Scientist: The target is a BolA family transcriptional regulator from Rhodobacterales, and the sequence may be only one domain of it. The binder is a nanobody, numbered sequentially along the chain.
Target: MQVRLIIQNKLEKVFKPHTLNVIDESYKHVGHIGYRPEGETHFRVEMKSTAFKGLNRLEMQRQVFKVLKNEMNNQIHALSLHLSE
Starting nanobody: QVQLQQSGGGLVQAGGSLRLSCAASGRTSILKILGWFRQAPGKEREFVGGIYLNGTTGTYADSVRGRFTISRDDAKATVYLQMNSLKPEDTAVYYCATNSEWLDLRFPENYSIWGQGTQVTVSS

Folding the sequences together gives this model.
């Protein structure tokens, strides 16, 4: 299963977001365009969820990284988060 | 406990290069992120670039992209910031920082351990 889809499915299950975009940005970090990303290693997540109500930015980030801990230890080399309720 | 020791700063002419070092000591195997920040007098500390320590590719602020490069020497537990094509506006105290949690690299509040700072001065 593609890493992007794994991220998307995990975040949908846990946060039930009303907006979720998981963007593979791996091409921005290799310095030139290859014909294929080398395994989807750099992601941007944009997510709006009521699960974040009452949380500050650090608290929201901790919840997301907790869900994605296995992927952060293995496949993800960079993750930027744009989170709100 | 982890400590960070910085070195490599100084005075350089515009267009020149410097390499900053950030050497970690202690339980370095638990570290997850390393970031570089800078602060010019009278300004807020700003993100320069950083790296998730499970990988080798850095992430950079737009103002330094293409000029600055992060690299690692794992045997020495050291991360480097190579700064090329330096400009007077790069003049600042540069800090490295780390944490044992996976967090977004861009925010200073996400880092629990900070180096002592290294002055970089770029003359015109």
């Amino acid at each position: 299963m593609q890493v992007r889809l794994i991220i998307q499915n995990k975040l949908e299950k846990v946060f039930k977001p009303h907006t979720l975009n998981v963007i593979d940005e791996s091409y921005k970090h290799v310095g030139h365009i290859g014909y294929r990303p080398e395994g989807e290693t750099h992601f941007r997540v944009e997510m709006k969820s009521t699960a974040f109500k009452g949380l500050n930015r650090l608290e929201m980030q901790r919840q997301v990284f907790k869900v994605l801990k296995n992927e952060m230890n293995n496949q993800i080399h960079a993750l930027s988060l744009h989170l709100s309720e | 406990q982890v400590q960070l020791q910085q070195s490599g700063g100084g005075l350089v002419q515009a267009g020149g290069s410097l390499r900053l070092s950030c050497a970690a000591s202690g339980r370095t195997s638990i570290l997850k992120i390393l970031g570089w920040f800078r602060q010019a007098p009278g300004k807020e500390r700003e993100f320069v670039g950083g790296i998730y320590l499970n990988g080798t590719t850095g992430t950079y602020a737009d103002s330094v992209r293409g000029r600055f490069t992060i690299s690692r020497d794992d045997a020495k537990a050291t991360v480097y910031l190579q700064m090329n094509s330096l400009k007077p506006e790069d003049t600042a105290v540069y800090y490295c920082a780390t944490n044992s949690e996976w967090l977004d690299l861009r925010f200073p509040e996400n880092y629990s351990i900070w180096g002592q700072g290294t002055q970089v001065t770029v003359s015109s």
Which part of the target does it face?

Colleague: Mainly a helical stretch from R57 to N74 and a strand from A78 to H82, with loop residues such as H29 and H77 alongside. Every structure and outcome here comes from a prediction model; no assay has measured binding. In the starting model, CDR2 residue Y52 sits on M72, H77 and A78, while CDR3 lies along the helix: W102 on F65 and M72, L103 on L58, and E101 in a salt bridge with R62.

Scientist: Take N54P in CDR2 first. What does N54 do, and what follows from the substitution?

Colleague: N54P is predicted to be beneficial, so it joins the template. The N54 side chain hydrogen-bonds to the backbone of M72 and I76 and rests on H77; P54 has no steady target contact. Elsewhere, Y52 gains F65, and W102 gains packing on K69 and N73 while losing its hydrogen bond to N73. Proline is stiffer than asparagine, which may steady the loop, but the contacts don't prove it.

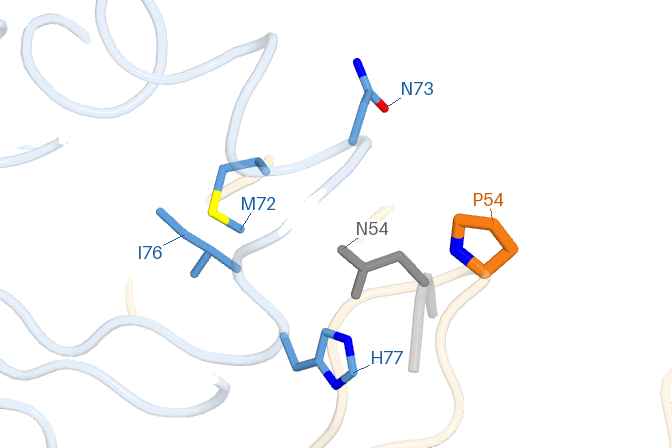
N54P in close-up, with the old side chain gray, the new one orange and target residues M72, N73, I76 and H77 blue. Only one of the repeated predictions is pictured each time, with dashes for its possible hydrogen bonds; the text follows the consensus of the predictions, so the two can differ.

Scientist: Next, G55K and T57R together, also in CDR2.

Colleague: This variant is superior by the score and becomes the template. G55 has no steady contact, whereas the K55 side chain hydrogen-bonds to the backbone of M72, N74 and I76 and lies on H77. T57 gives up hydrogen bonds to H77 and the G34 backbone; R57 keeps the packing on H42 and H77. Lysine's long polar side chain probably helps, though the two substitutions aren't separated.

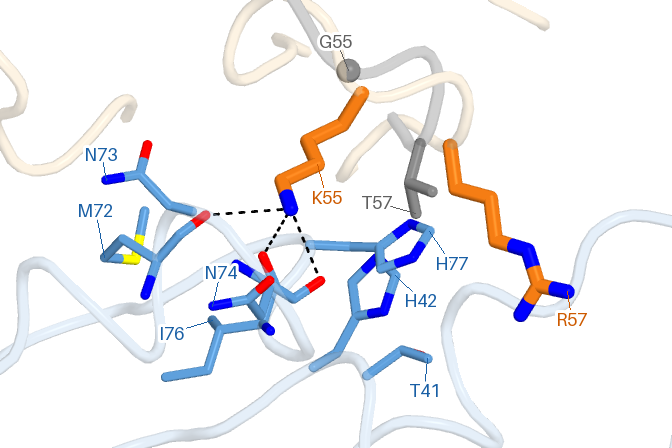
G55K and T57R, with target residues T41, H42, M72, N73, N74, I76 and H77.

Scientist: What about G58N with T59H, a little further along CDR2?

Colleague: The modelled interface deteriorates badly, and the template stays. N58 keeps the backbone hydrogen bond to H42, and H59 adds A78 to the H29 packing of T59. But Y52 loses F65, and K55 swaps its hydrogen bonds to the M72 and N74 backbone for one to N73. That disturbance may matter more than the local gain; which substitution causes it is unclear.

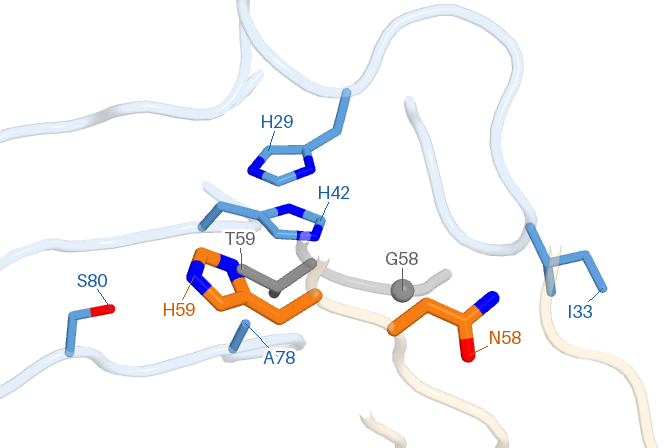
G58N and T59H, with target residues H29, I33, H42, A78 and S80.

Scientist: And G58N again, this time with E109D in CDR3?

Colleague: Inferior by the score, though not drastically, so it is not carried forward. N58 again keeps the H42 bond, and D109 keeps E109's salt bridge with the target's R57. The losses are in CDR2: K55 no longer reaches the N74 backbone or rests on H77, and the binder's R57 leaves H42. G58N is common to both declines, but neither variant isolates it.

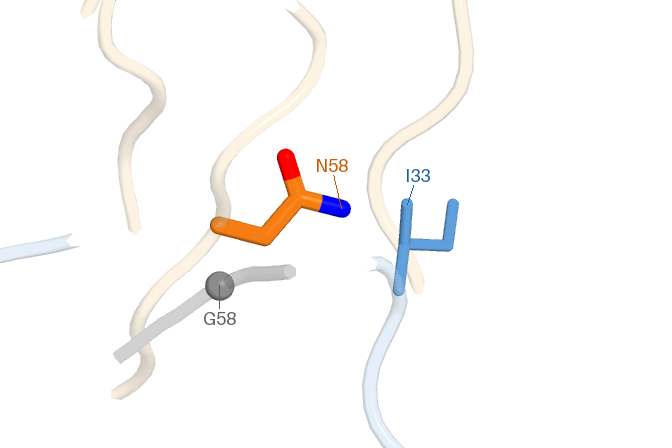
G58N, with target residue I33.

Scientist: Suppose position 58 becomes proline instead: G58P, paired with F107Y in CDR3.

Colleague: That pair is predicted to be beneficial and enters the template. P58 preserves the backbone hydrogen bond to H42, and Y107 still packs on the target's R57, as F107 does. The binder's R57 gains T41, while W102 loses N73. These small shifts don't fully explain the result, and credit can't be divided.

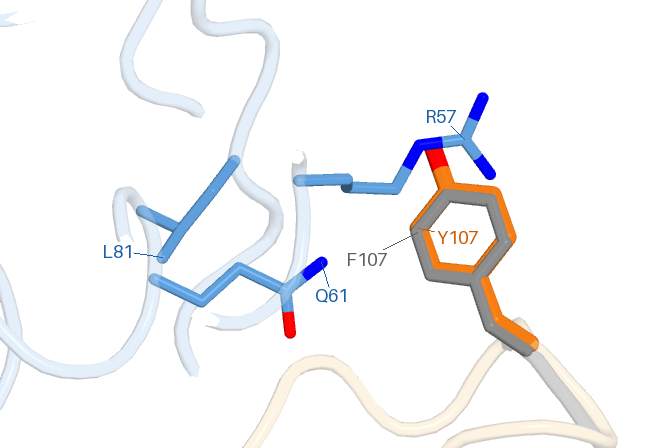
F107Y, with target residues R57, Q61 and L81.

Scientist: D104 in CDR3 faces the strand. What does D104Q do?

Colleague: It is strongly deleterious by prediction, and the template is unchanged. The D104 side chain hydrogen-bonds to the L81 backbone, and its own backbone bonds to Q61. Q104 keeps both and even packs on Q61, S80 and L81, so the contact list doesn't show the problem. Losing the negative charge is a plausible cause.

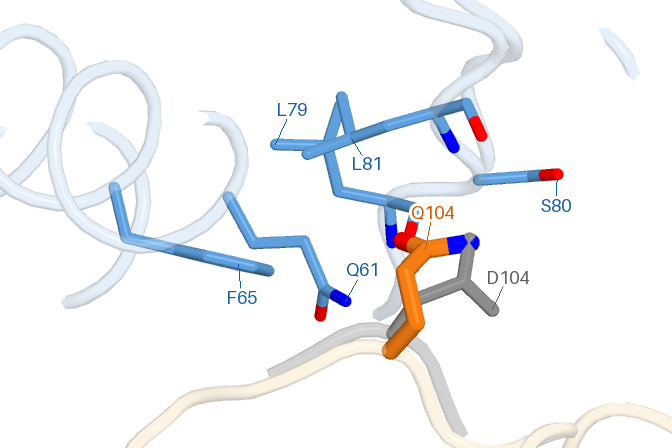
D104Q, with target residues Q61, F65, L79, S80 and L81.

Scientist: Now R57P in CDR2 along with N110S in CDR3.

Colleague: The modelled interface becomes far worse, and the pair is dropped. R57 packs on T41 and H77 and makes a backbone hydrogen bond to H77; P57 only packs, on H42 and H77. N110's hydrogen bond to Q61 gives way to glancing contact from S110. K55 also loses the M72 and I76 backbone, and P58 its bond to H42. Proline lacks arginine's long, charged side chain, a likely but unisolated factor.

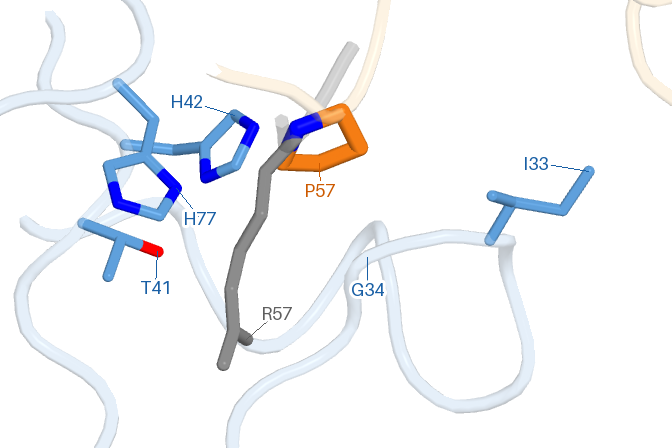
R57P, with target residues I33, G34, T41, H42 and H77.

Scientist: Back to position 104, with D104R.

Colleague: Far inferior by the score, so the template stands. The model doesn't settle on a trustworthy pose, leaving no new contacts to compare with D104's bonds to Q61 and the L81 backbone. Arginine reverses the charge, which may be what this spot fails to tolerate.

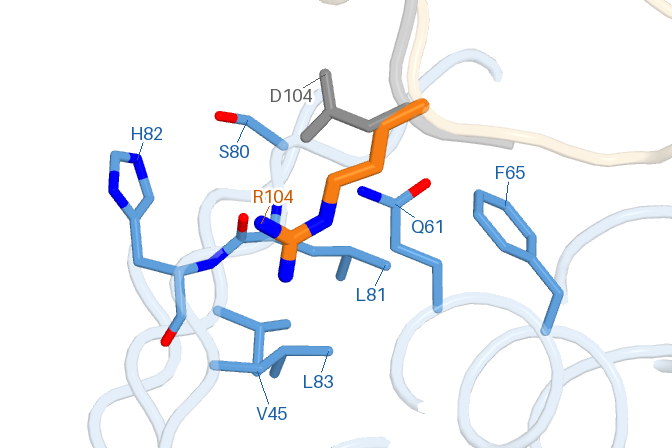
D104R laid onto the earlier design's pose, with target residues V45, Q61, F65, S80, L81, H82 and L83.

Scientist: L103 rests on L58 of the helix. What happens with L103F?

Colleague: The modelled interface improves, and F103 is carried forward. It packs on L58, Q61 and R62, where L103 covers only L58. R106 loses its hydrogen bond to the L81 backbone and Y107 its packing on the target's R57, yet the result is still favorable. The larger aromatic surface is the likely reason.

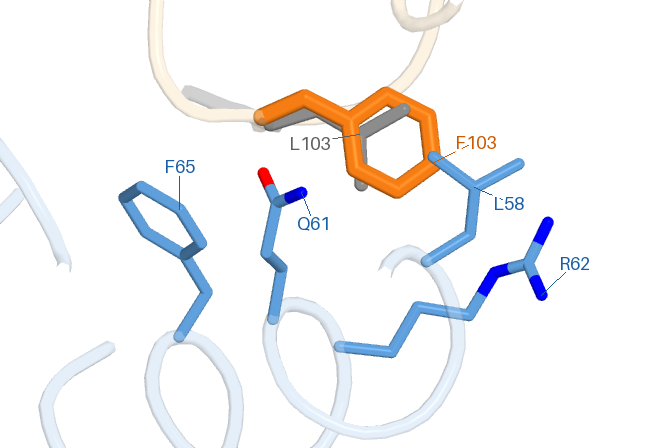
L103F, with target residues L58, Q61, R62 and F65.

Scientist: Then K55R together with F103N.

Colleague: Predicted to be severely deleterious; the template keeps K55 and F103. No reliable pose emerges, so the fate of K55's backbone hydrogen bonds and F103's packing can't be read. Asparagine is small and polar and lacks the aromatic surface, which may contribute, but K55R changes too.

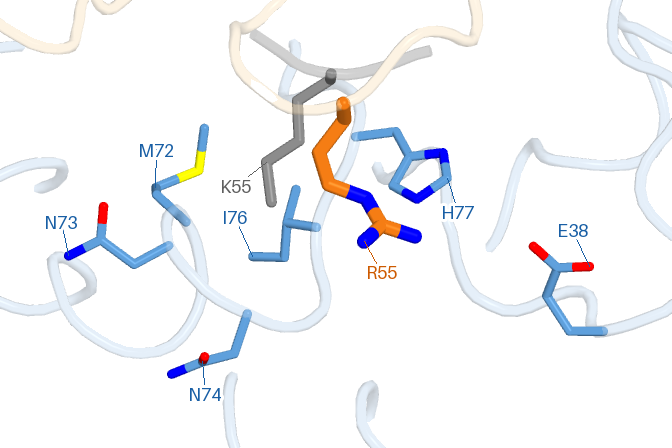
K55R, with target residues E38, M72, N73, N74, I76 and H77.

Scientist: K55R once more, now with neighboring T56D?

Colleague: This variant is inferior by the score, by a moderate margin, and is set aside. R55 holds the N74 and I76 backbone and adds a hydrogen bond to H77, but loses the M72 backbone. D56, like T56, only brushes H77. Framework residue Y60 also loses a backbone hydrogen bond to H29. Arginine seems an imperfect stand-in for lysine, although T56D could share the blame.

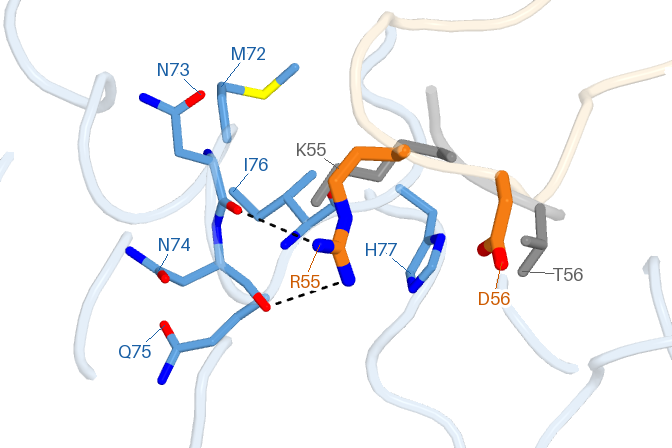
K55R and T56D, with target residues M72, N73, N74, Q75, I76 and H77.

Scientist: And N110R alone, near the end of CDR3?

Colleague: Strongly deleterious by prediction, so N110 remains in the template. Its hydrogen bond to Q61 disappears, and R110 packs on L58 instead. A bulky, charged side chain is probably a poor partner for a nonpolar leucine.

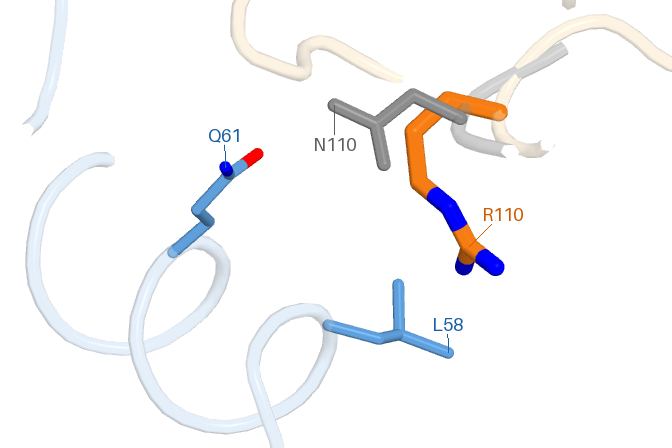
N110R, with target residues L58 and Q61.

Scientist: Now T59Y in CDR2 with N110A in CDR3.

Colleague: The modelled interface improves, and both substitutions enter the template. T59 touches H29; Y59 covers H29, A78 and S80. A110 gives up the Q61 hydrogen bond and merely grazes L58. Nearby, Y107 regains the target's R57 and E109 gains L58, while F103 loses Q61. Tyrosine's larger aromatic surface plausibly helps, but N110A isn't tested alone.

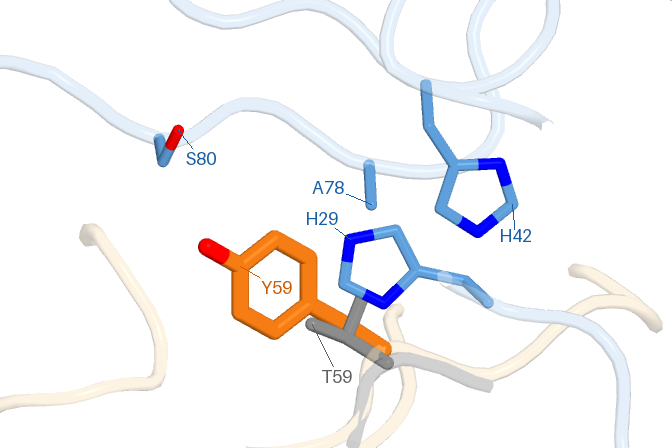
T59Y, with target residues H29, H42, A78 and S80.

Scientist: Y107 sits against the target's R57. How does Y107K fare?

Colleague: It is far inferior by the score, and Y107 stays. K107 makes no steady contact with the target. The binder's R57 gains a hydrogen bond to H77 but loses its salt bridge with E38 and its packing on H42, and Y59 leaves S80. Lysine near the target's arginine puts like charges together, a likely source of trouble.

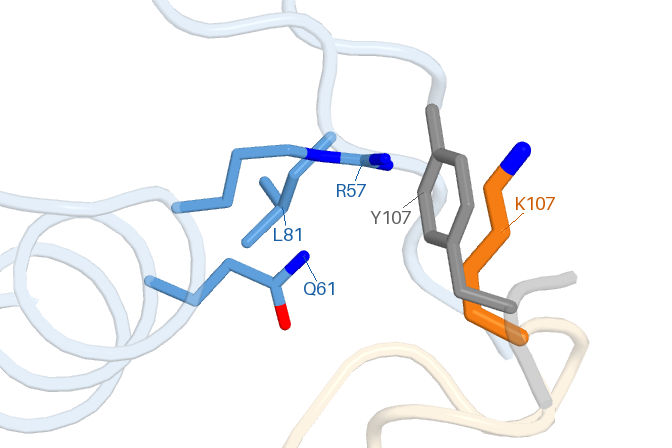
Y107K, with target residues R57, Q61 and L81.

Scientist: What of D104M, a nonpolar replacement?

Colleague: The prediction is markedly deleterious, and D104 is retained. In the template it bonds to Q61 and the L81 backbone and packs on S80; the variant yields no dependable pose. Methionine has neither the charge nor the polarity of aspartate, which may explain the decline.

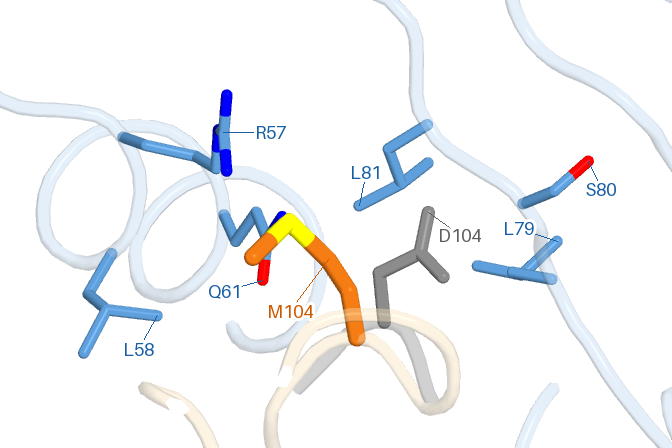
D104M laid onto the earlier design's pose, with target residues R57, L58, Q61, L79, S80 and L81.

Scientist: And W102M with R106N, both in CDR3?

Colleague: The modelled interface deteriorates sharply, so neither is kept. W102 covers F65, K69, M72 and N73; M102 reaches only F65 and M72. R106 and N106 both make just glancing contact with the strand. K55 also loses the N74 backbone and H77. Methionine's smaller, non-aromatic side chain probably costs coverage, though R106N changes alongside it.

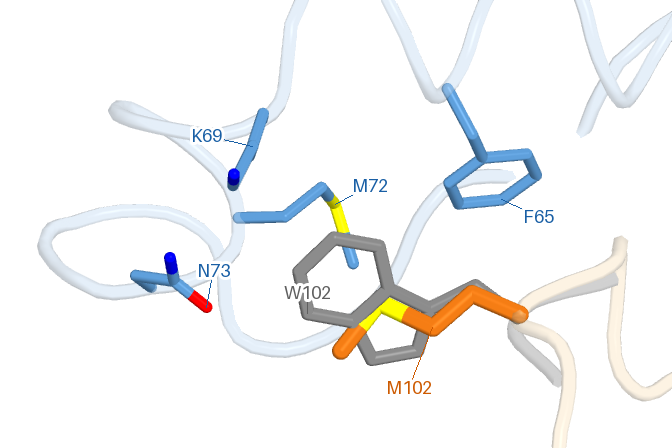
W102M, with target residues F65, K69, M72 and N73.

Scientist: Which design ends up best overall?

Colleague: The template carrying N54P, G55K, T57R, G58P, T59Y, L103F, F107Y and N110A. It is predicted to be far superior to the starting nanobody, with a confident modelled interface.
Best design: QVQLQQSGGGLVQAGGSLRLSCAASGRTSILKILGWFRQAPGKEREFVGGIYLPKTRPYYADSVRGRFTISRDDAKATVYLQMNSLKPEDTAVYYCATNSEWFDLRYPEAYSIWGQGTQVTVSS

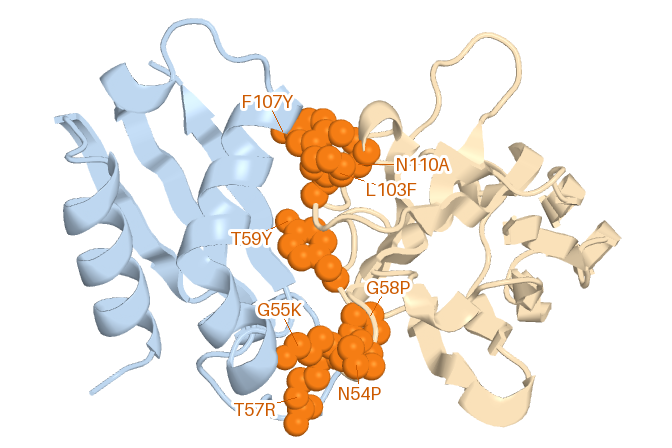
The whole final complex, with the target pale blue, the binder pale orange and the side chains that differ from the start shown as orange spheres.

Scientist: So what does this target want from a binder?

Colleague: On the helix, the predictions favor broad aromatic side chains: W102 over F65, K69, M72 and N73, and F103 over L58 and R62. F103 is supported by a substitution tested alone; W102 only by a paired one. Y107 suits the target's R57, and lysine there is strongly disfavored.

At the strand, keep D104. Glutamine, arginine and methionine each fail badly on their own, so a compact, negatively charged side chain looks important.

In CDR2, the predictions favor P54, K55 for the backbone of M72, N74 and I76, and R57 near E38, T41, H42 and H77. Proline at 58 and tyrosine at 59 appear in successful pairs, whereas G58N appears only in unsuccessful ones. Arginine at 55 and proline at 57 also look unfavorable, but always with a second change.

At 110, avoid arginine; alanine is acceptable alongside T59Y. Y52 and E101 are never varied, so their value rests on modelled contacts alone: Y52 with F65, M72, A78 and the L79 backbone, and E101 with R62. E109 pairs with the target's R57, and its one substitution, to aspartate, is tested only with G58N.